# Designing a nanobody against ExbD

Our target is the biopolymer transporter ExbD from a Verrucomicrobiota bacterium, possibly a single domain of it: MDRINTIRFNNQVMDSKNLTTQLVQLKQANPDIAIVIRPDRDLPVQKLIGVMDALQRAGITKVGIATTAEPN

Our starting nanobody, numbered sequentially along the chain, is: QVQLQESGGGLVQAGGSLRLSCAASGSTFSIYVAGWYRQAPGKEREFVAGIYRKDRTDYADSVKGRFTISRDNDTVYLQMNSLKPEDTAVYYCAAIFSRSRYDGGARIYWGQGTQVTVSS

The predicted pose of the binder on its target:
Amino acid sequence: MDRINTIRFNNQVMDSKNLTTQLVQLKQANPDIAIVIRPDRDLPVQKLIGVMDALQRAGITKVGIATTAEPN
Amino acid sequence: QVQLQESGGGLVQAGGSLRLSCAASGSTFSIYVAGWYRQAPGKEREFVAGIYRKDRTDYADSVKGRFTISRDNDTVYLQMNSLKPEDTAVYYCAAIFSRSRYDGGARIYWGQGTQVTVSS
């Protein structure tokens, strides 16, 4: 697998394609869903902001960001 | 209530420079991550530059070497040099504040935008 700079939703690696659609389906299935994002150490800012924007567009408000190390 | 306000836009000749500022109000948290996006008429909003609170930066290929993102406390800056007509757009700042204050309440905030117009 060539994937670099992954994001994990509750320990699941996520595919960035169709992200908003997938998040809307998750919210519909569980209106009280809580998501913890664990960015990889080198995650580009663009990807993190994109994921946060998608969560917000899907109406998911219970969001945490967990990281063990700050980017450089 | 948290608000982001951009400033520093305007009209500038190609080859010129502008410095954008994005000030946060209504938050007692430091910025965890911030970014600049832009949207030209008829185009999708696109990423320009981003910064983590420890000053790690990322840039879109189209602006590398010309734009510099920086920050202090609750203000984020974008220094734009060697401006080109294709840089003409509304520039938006975005920010996520420290996640440690809220029980799962992390979210992104967007400013209202500032117009940058680069004449040829």
């Amino acid at each position: 697998m060539d994937r670099i700079n992954t994001i994990r939703f509750n320990n699941q690696v996520m595919d960035s394609k169709n992200l908003t659609t997938q998040l809307v389906q998750l919210k519909q299935a569980n209106p009280d869903i809580a998501i913890v994002i664990r960015p990889d150490r080198d995650l580009p800012v663009q990807k993190l902001i994109g994921v946060m924007d998608a969560l917000q567009r899907a109406g998911i408000t219970k969001v945490g960001i967990a990281t063990t190390a700050e980017p450089n | 209530q948290v608000q982001l306000q951009e400033s520093g836009g305007g009209l500038v000749q190609a080859g010129g420079s502008l410095r954008l500022s994005c000030a946060a109000s209504g938050s007692t948290f430091s910025i965890y991550v911030a970014g600049w996006y832009r949207q030209a008429p008829g185009k999708e909003r696109e990423f320009v530059a981003g910064i983590y609170r420890k000053d790690r930066t990322d840039y879109a290929d189209s602006v590398k070497g010309r734009f510099t993102i920086s920050r202090d406390n609750d203000t984020v800056y974008l220094q734009m040099n060697s401006l080109k007509p294709e840089d003409t757009a509304v520039y938006y700042c975005a920010a996520i504040f420290s996640r440690s204050r809220y029980d799962g309440g992390a979210r992104i905030y967007w400013g209202q935008g500032t117009q940058v117009t680069v004449s040829s």

Every structure here is modelled, and every effect on binding comes from computation rather than experiment.

## 1. G105R

Against the starting design, G105R is predicted to give us a better binder. This CDR3 position makes a backbone hydrogen bond with V63, on a strand of the target, both before and after the edit. The contacts therefore don't explain the gain, though replacing a flexible glycine may steady the loop. This design becomes our template.

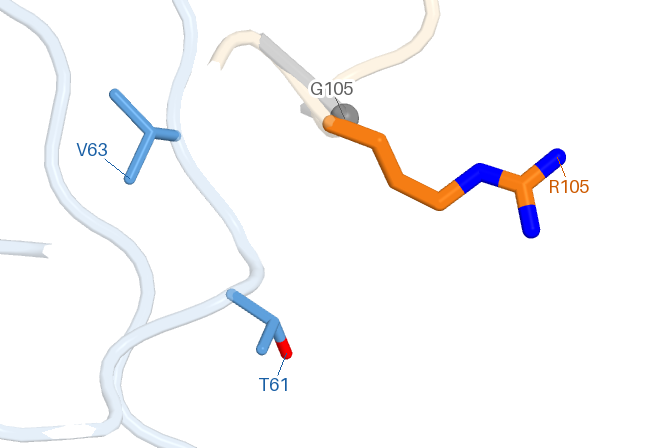
G105R beside target T61 and V63, with the old side chain in gray, the new one in orange and target residues in blue. Each close-up shows one of several predicted models, with close polar atoms joined by dashes; only those that persist from model to model count as bonds in the text.

## 2. D58P/A94P/G104S

Following D58P/A94P/G104S, the nanobody is expected to bind much more weakly. In CDR2, D58 rests against target P44 and hydrogen-bonds to the backbone of target V45; proline does neither. In CDR3, P94 gains contact with target I49, but S104 loses glycine's backbone bond to target V63. The lost bonds plausibly outweigh the added packing, and we keep the template.

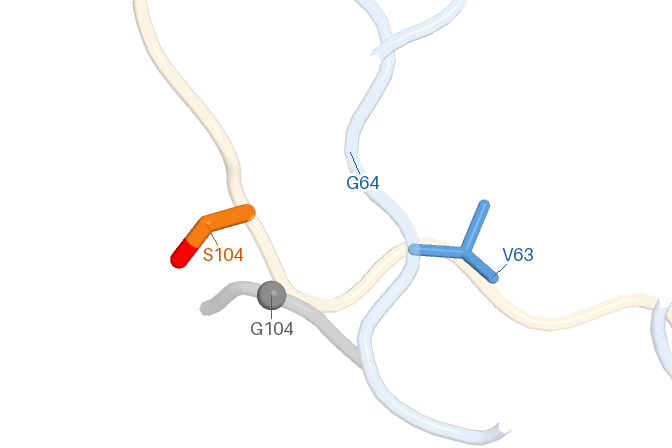
G104S beside target V63 and G64.

## 3. R99E/R107K/I108L

Once R99E/R107K/I108L is introduced, the model gives us a tighter binder. Within CDR3, position 99 has no lasting target contact either way, and K107 gives up arginine's hydrogen bond to target Q56. L108 keeps isoleucine's contacts with I49, M52 and Q56 on the target helix, and also reaches D53 there. Leucine may fit better, but we can't separate the edits, and all three go forward.

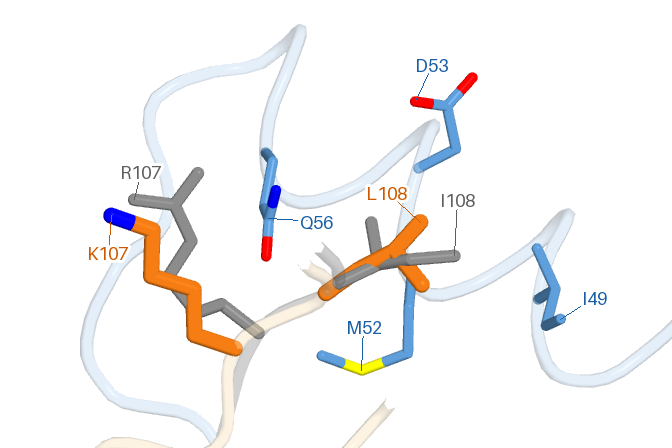
I108L and R107K beside target I49, M52, D53 and Q56.

## 4. Y52L/R53S/R56L

Against the template, Y52L/R53S/R56L is predicted to leave a poorer binder. In CDR2, Y52 lies against target V45, L48 and P71, R53 forms a salt bridge with target E70, and both Y52 and R56 hydrogen-bond to the backbone of target L43. The replacements lose all of this, and leucine side chains cannot donate such bonds. The template stays.

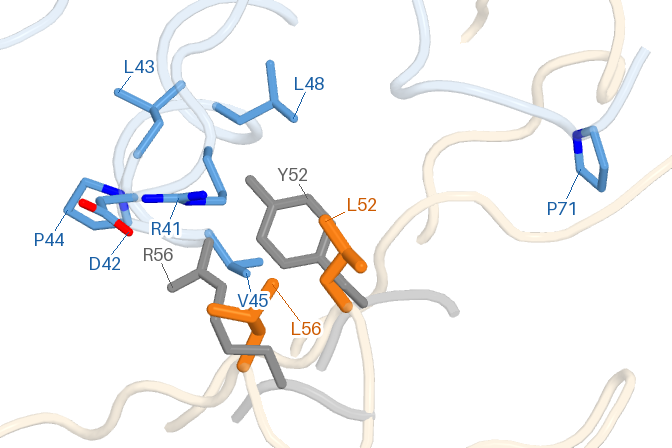
R56L and Y52L near target R41, D42, L43, P44, V45, L48 and P71.

## 5. A106P

Following A106P, computed binding is weaker. Proline still sits against the target strand, but alanine's backbone hydrogen bond to target V63 disappears, as does the one between binder R101 and target I65. Proline has no amide hydrogen and restricts the backbone, which probably spoils CDR3's pairing with this strand. We keep alanine.

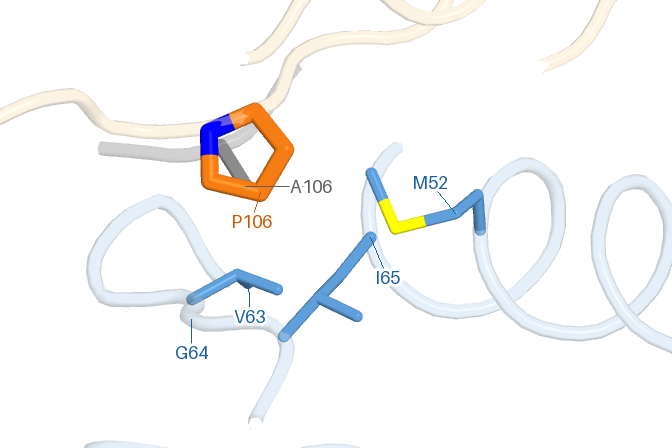
A106P near target M52, V63, G64 and I65.

## 6. V33A/Y102P/K107R

Once V33A/Y102P/K107R is introduced, we expect a tighter binder. In CDR1, A33 only brushes target V45 and L48, where valine made firm contact. In CDR3, P102 loses a faint contact with target T67, and the restored R107 only skims the helix.

Look at the neighbours, though: binder I96 trades target I65 for L48 and I49, and binder R105 now meets target K62. This repacking may explain the gain, though we can't credit any single edit. All three enter the template.

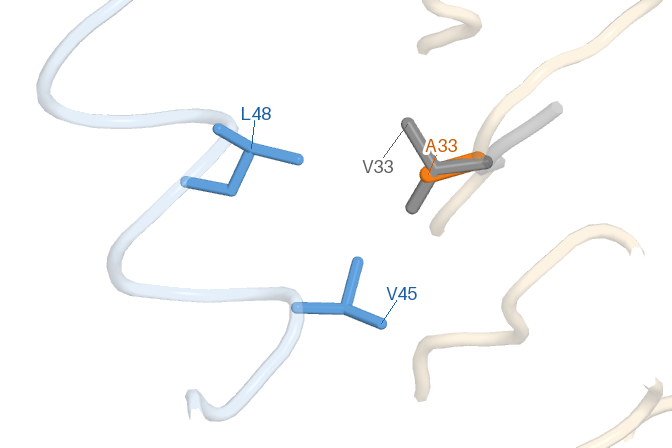
V33A beside target V45 and L48.

## 7. Y32D/R56L/D58V

Against the template, Y32D/R56L/D58V is predicted to leave a much poorer binder. In CDR1, Y32 covers target L48 and I65, a hydrophobic patch that aspartate abandons. Meanwhile L56 and V58 lose the hydrogen bonds to the backbone of target L43 and V45, and binder Y52 loses its bond too. Weakening both regions together probably explains the size of the drop, and the template stands.

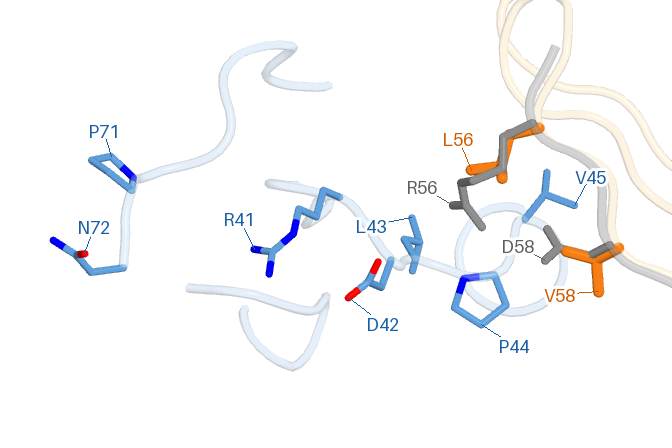
R56L and D58V near target R41, D42, L43, P44, V45, P71 and N72.

## 8. R105T

Following R105T, the nanobody is predicted to bind about as strongly as before. Arginine lies against target K62, which brings two positive charges together. Threonine removes both the contact and the repulsion, and only grazes target T61 and V63. Perhaps those effects cancel. We retain R105, although its charge seems dispensable.

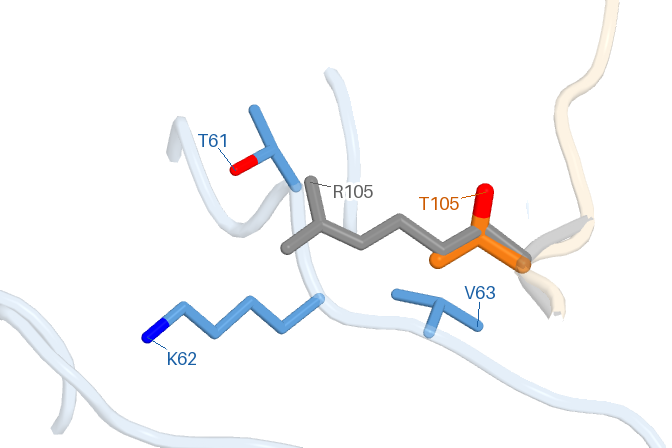
R105T beside target T61, K62 and V63.

## 9. Y52Q/R53T/R56H

Once Y52Q/R53T/R56H is introduced, the modelled binder is neither appreciably tighter nor weaker. Q52 loses the tyrosine's contacts, and T53 loses the salt bridge to target E70. But H56 still hydrogen-bonds to the backbone of target L43, and binder D58 gains a bond to the backbone of target Q46. Compare trial 4, where no bond to L43 survives: keeping one may be what matters. The template is unchanged.

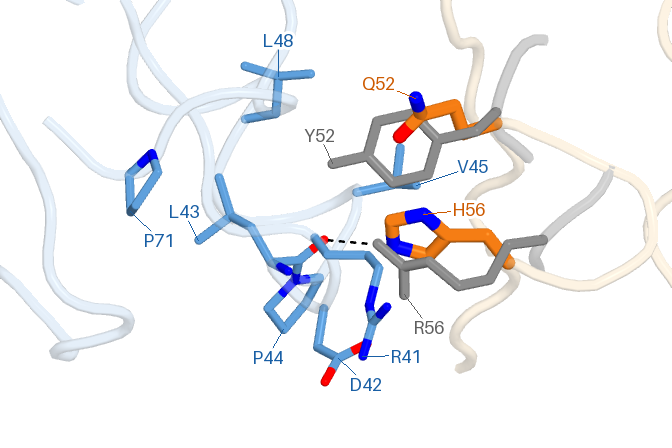
R56H and Y52Q near target R41, D42, L43, P44, V45, L48 and P71.

## 10. I51M

Against the template, I51M is predicted to leave binding essentially unchanged. Either residue at this CDR2 position has only marginal contact with target V45, so there seems little to gain or lose. We keep isoleucine.

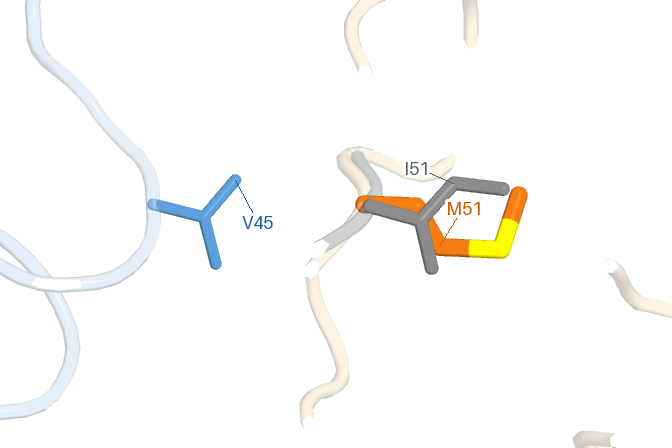
I51M near target V45.

## 11. Y32P/Y52E/R56N

Following Y32P/Y52E/R56N, computed binding is far weaker. P32 leaves target L48 and scarcely reaches target I65, while neither E52 nor N56 bonds to target L43. As in trial 7, we lose the CDR1 ring and the hold on the target's loop together, which is the likely cause. We set these edits aside.

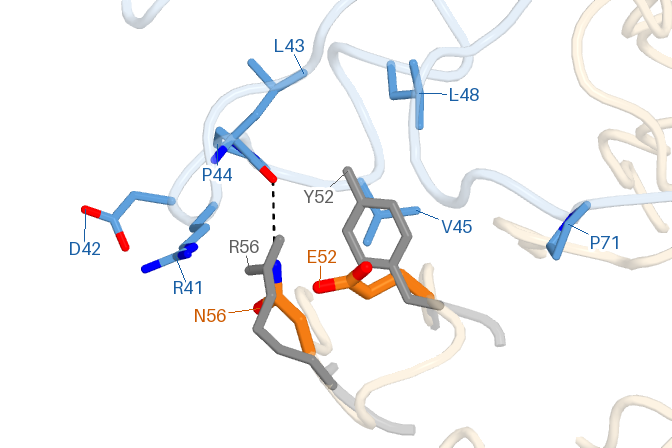
R56N and Y52E near target R41, D42, L43, P44, V45, L48 and P71.

## 12. Y52N/I96V/A106P

Once Y52N/I96V/A106P is introduced, we expect a weaker binder. N52 loses the tyrosine's contacts, and binder R56 also lets go of target L43. In CDR3, the shorter V96 keeps target M52 but loses L48 and I49. P106 again breaks the backbone bond to target V63; given trial 5, it probably contributes to the decline. The template stays.

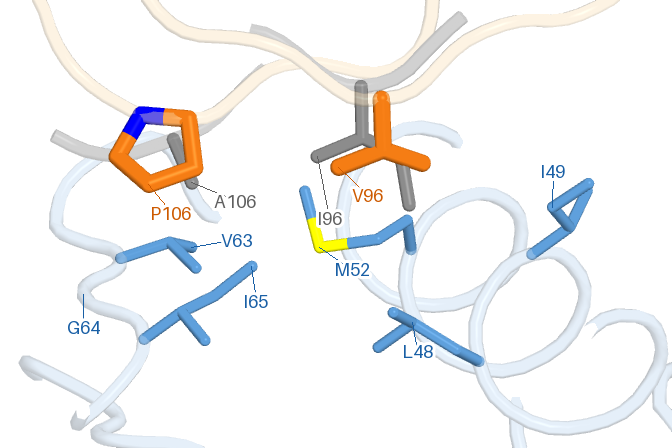
A106P and I96V near target L48, I49, M52, V63, G64 and I65.

## 13. L108V

Against the template, L108V is predicted to leave a much poorer binder. Valine still touches target I49 and M52, but loses the contact with target D53 and the backbone hydrogen bond to target Q56. Isoleucine keeps that bond in our starting design, so valine may simply be too short to seat CDR3 on the helix. Notice how much one carbon can matter. We keep leucine.

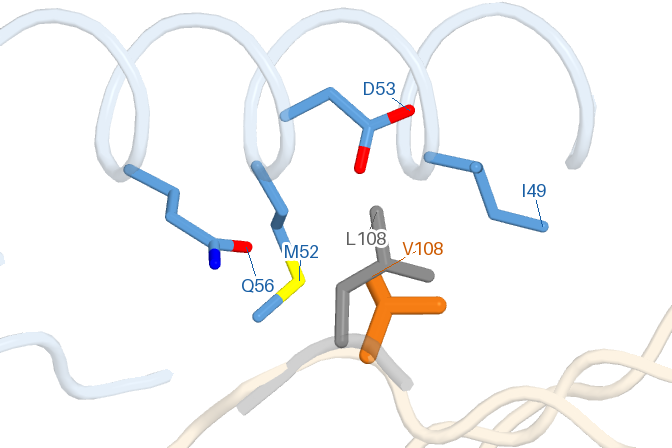
L108V beside target I49, M52, D53 and Q56.

## 14. Y32F/I96V/R105L

Following Y32F/I96V/R105L, modelled binding is about as strong as before. F32 preserves the contacts with target L48 and I65 and also touches target E70. V96 again withdraws from target L48 and I49, while L105 meets target K62 without a like charge. The edits may each be mild, or may offset one another. None goes forward.

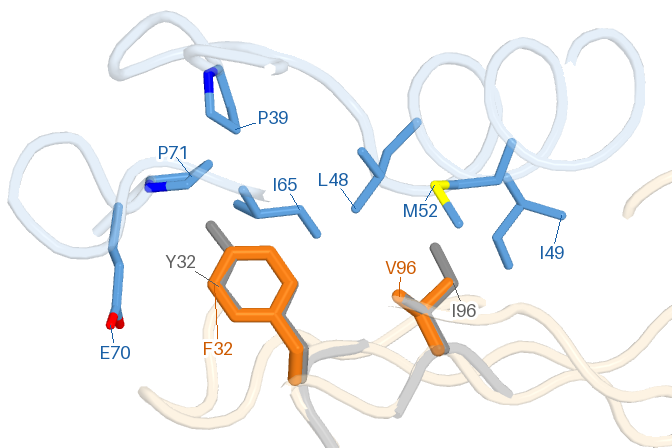
Y32F and I96V near target P39, L48, I49, M52, I65, E70 and P71.

## 15. Y32L/D58W/L108Y

Once Y32L/D58W/L108Y is introduced, the prediction is a much weaker binder. L32 keeps target I65 but loses L48. W58 spreads across target L43, P44 and V45 without aspartate's hydrogen bond, and Y108 stays on the helix but loses the bond to target Q56. The whole nanobody shifts, and binder Y52 and R56 lose their bonds to target L43. The larger rings may be displacing it, and we keep the template.

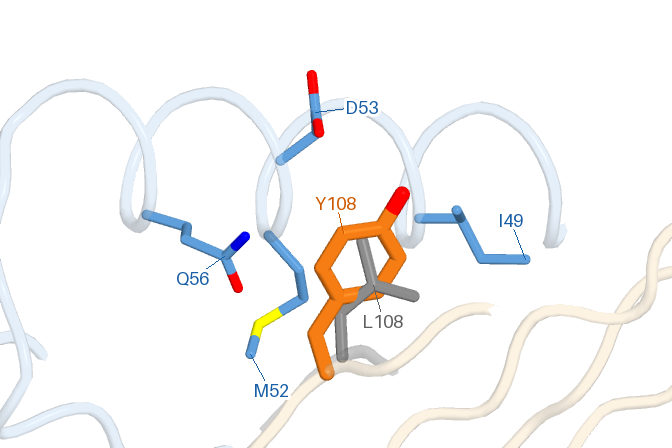
L108Y beside target I49, M52, D53 and Q56.

## 16. G50A

Against the template, G50A is predicted to leave a poorer binder. The added methyl group, at the edge of CDR2, makes firmer contact with target V45, but framework W110 loses contact with target I49. Glycine may leave room that the target helix needs, so we retain it.

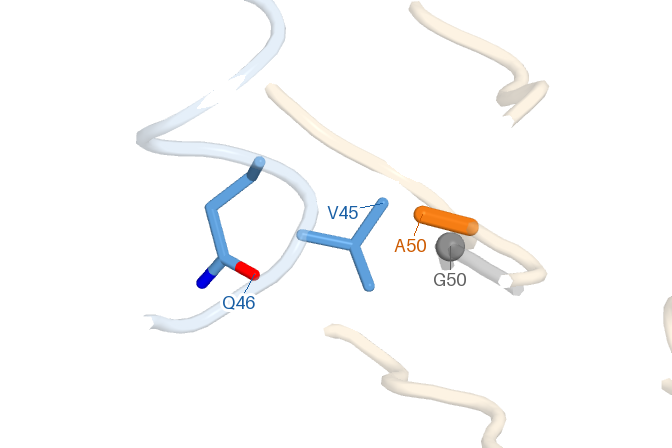
G50A beside target V45 and Q46.

## 17. Y32F

Following Y32F, the nanobody is expected to bind about as strongly as before. Phenylalanine covers target L48 and I65 just as tyrosine does. With this edit isolated, we can infer that the hydroxyl adds little and the ring does the work. Y32 stays.

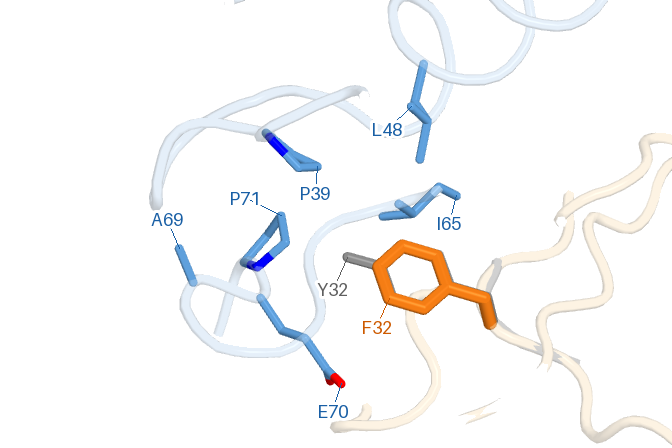
Y32F near target P39, L48, I65, A69, E70 and P71.

## 18. Y32R/R105T/R107L

Once Y32R/R105T/R107L is introduced, the model gives us a weaker binder. R32 forms a salt bridge with target E70 but leaves target L48 and I65, and binder Y52 loses its bond to target L43. T105 gives up target K62, and position 107 remains peripheral. Since R105T alone changes little, losing the ring is the likelier cause. The template stands.

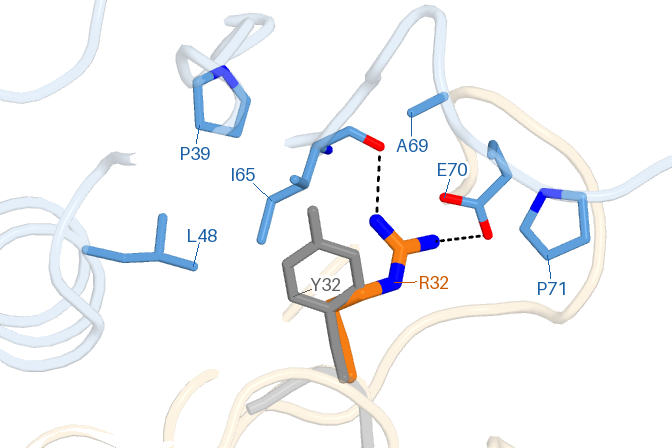
Y32R near target P39, L48, I65, A69, E70 and P71.

## What the predictions favor

Our best design comes from trial 6 and differs from the start by V33A/R99E/Y102P/G105R/I108L. It is predicted to bind far better, with a confidently modelled interface.

Its sequence is: QVQLQESGGGLVQAGGSLRLSCAASGSTFSIYAAGWYRQAPGKEREFVAGIYRKDRTDYADSVKGRFTISRDNDTVYLQMNSLKPEDTAVYYCAAIFSESRPDGRARLYWGQGTQVTVSS

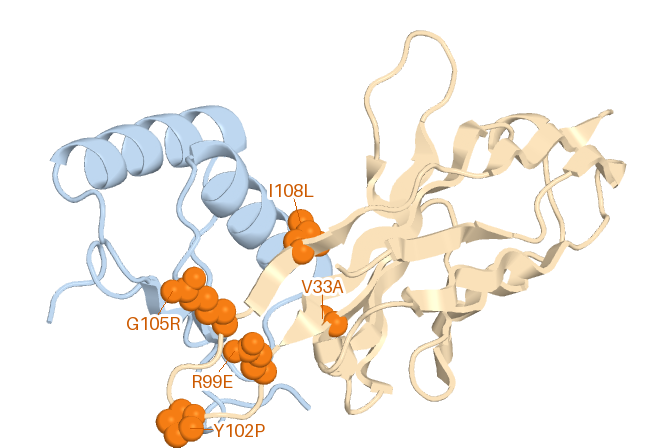
The final complex, with the target in pale blue, the binder in pale orange and side chains that differ from the start as orange spheres.

So what does this target want? On its helix, the predictions favor hydrophobic side chains of the right size. Binder L108 covers target I49 and M52 while its backbone bonds to target Q56, supported by binder I96 and framework Y37 and W110. Over target L48 and I65, they favor an aromatic ring at binder position 32, either tyrosine or phenylalanine.

They also favor hydrogen bonds to the target's backbone: binder A106 to target V63, binder D58 to target V45, and a donor such as binder Y52, R56 or H56 to target L43. Salt bridges to target E70 and the charge at binder position 105 appear less important.

Among single edits to the binder, the predictions argue against valine at 108, proline at 106 and even a methyl group at 50. Less directly, from combined edits, they argue against giving up the ring at 32, replacing D58 with a nonpolar residue, or leaving target L43 without a hydrogen-bond partner.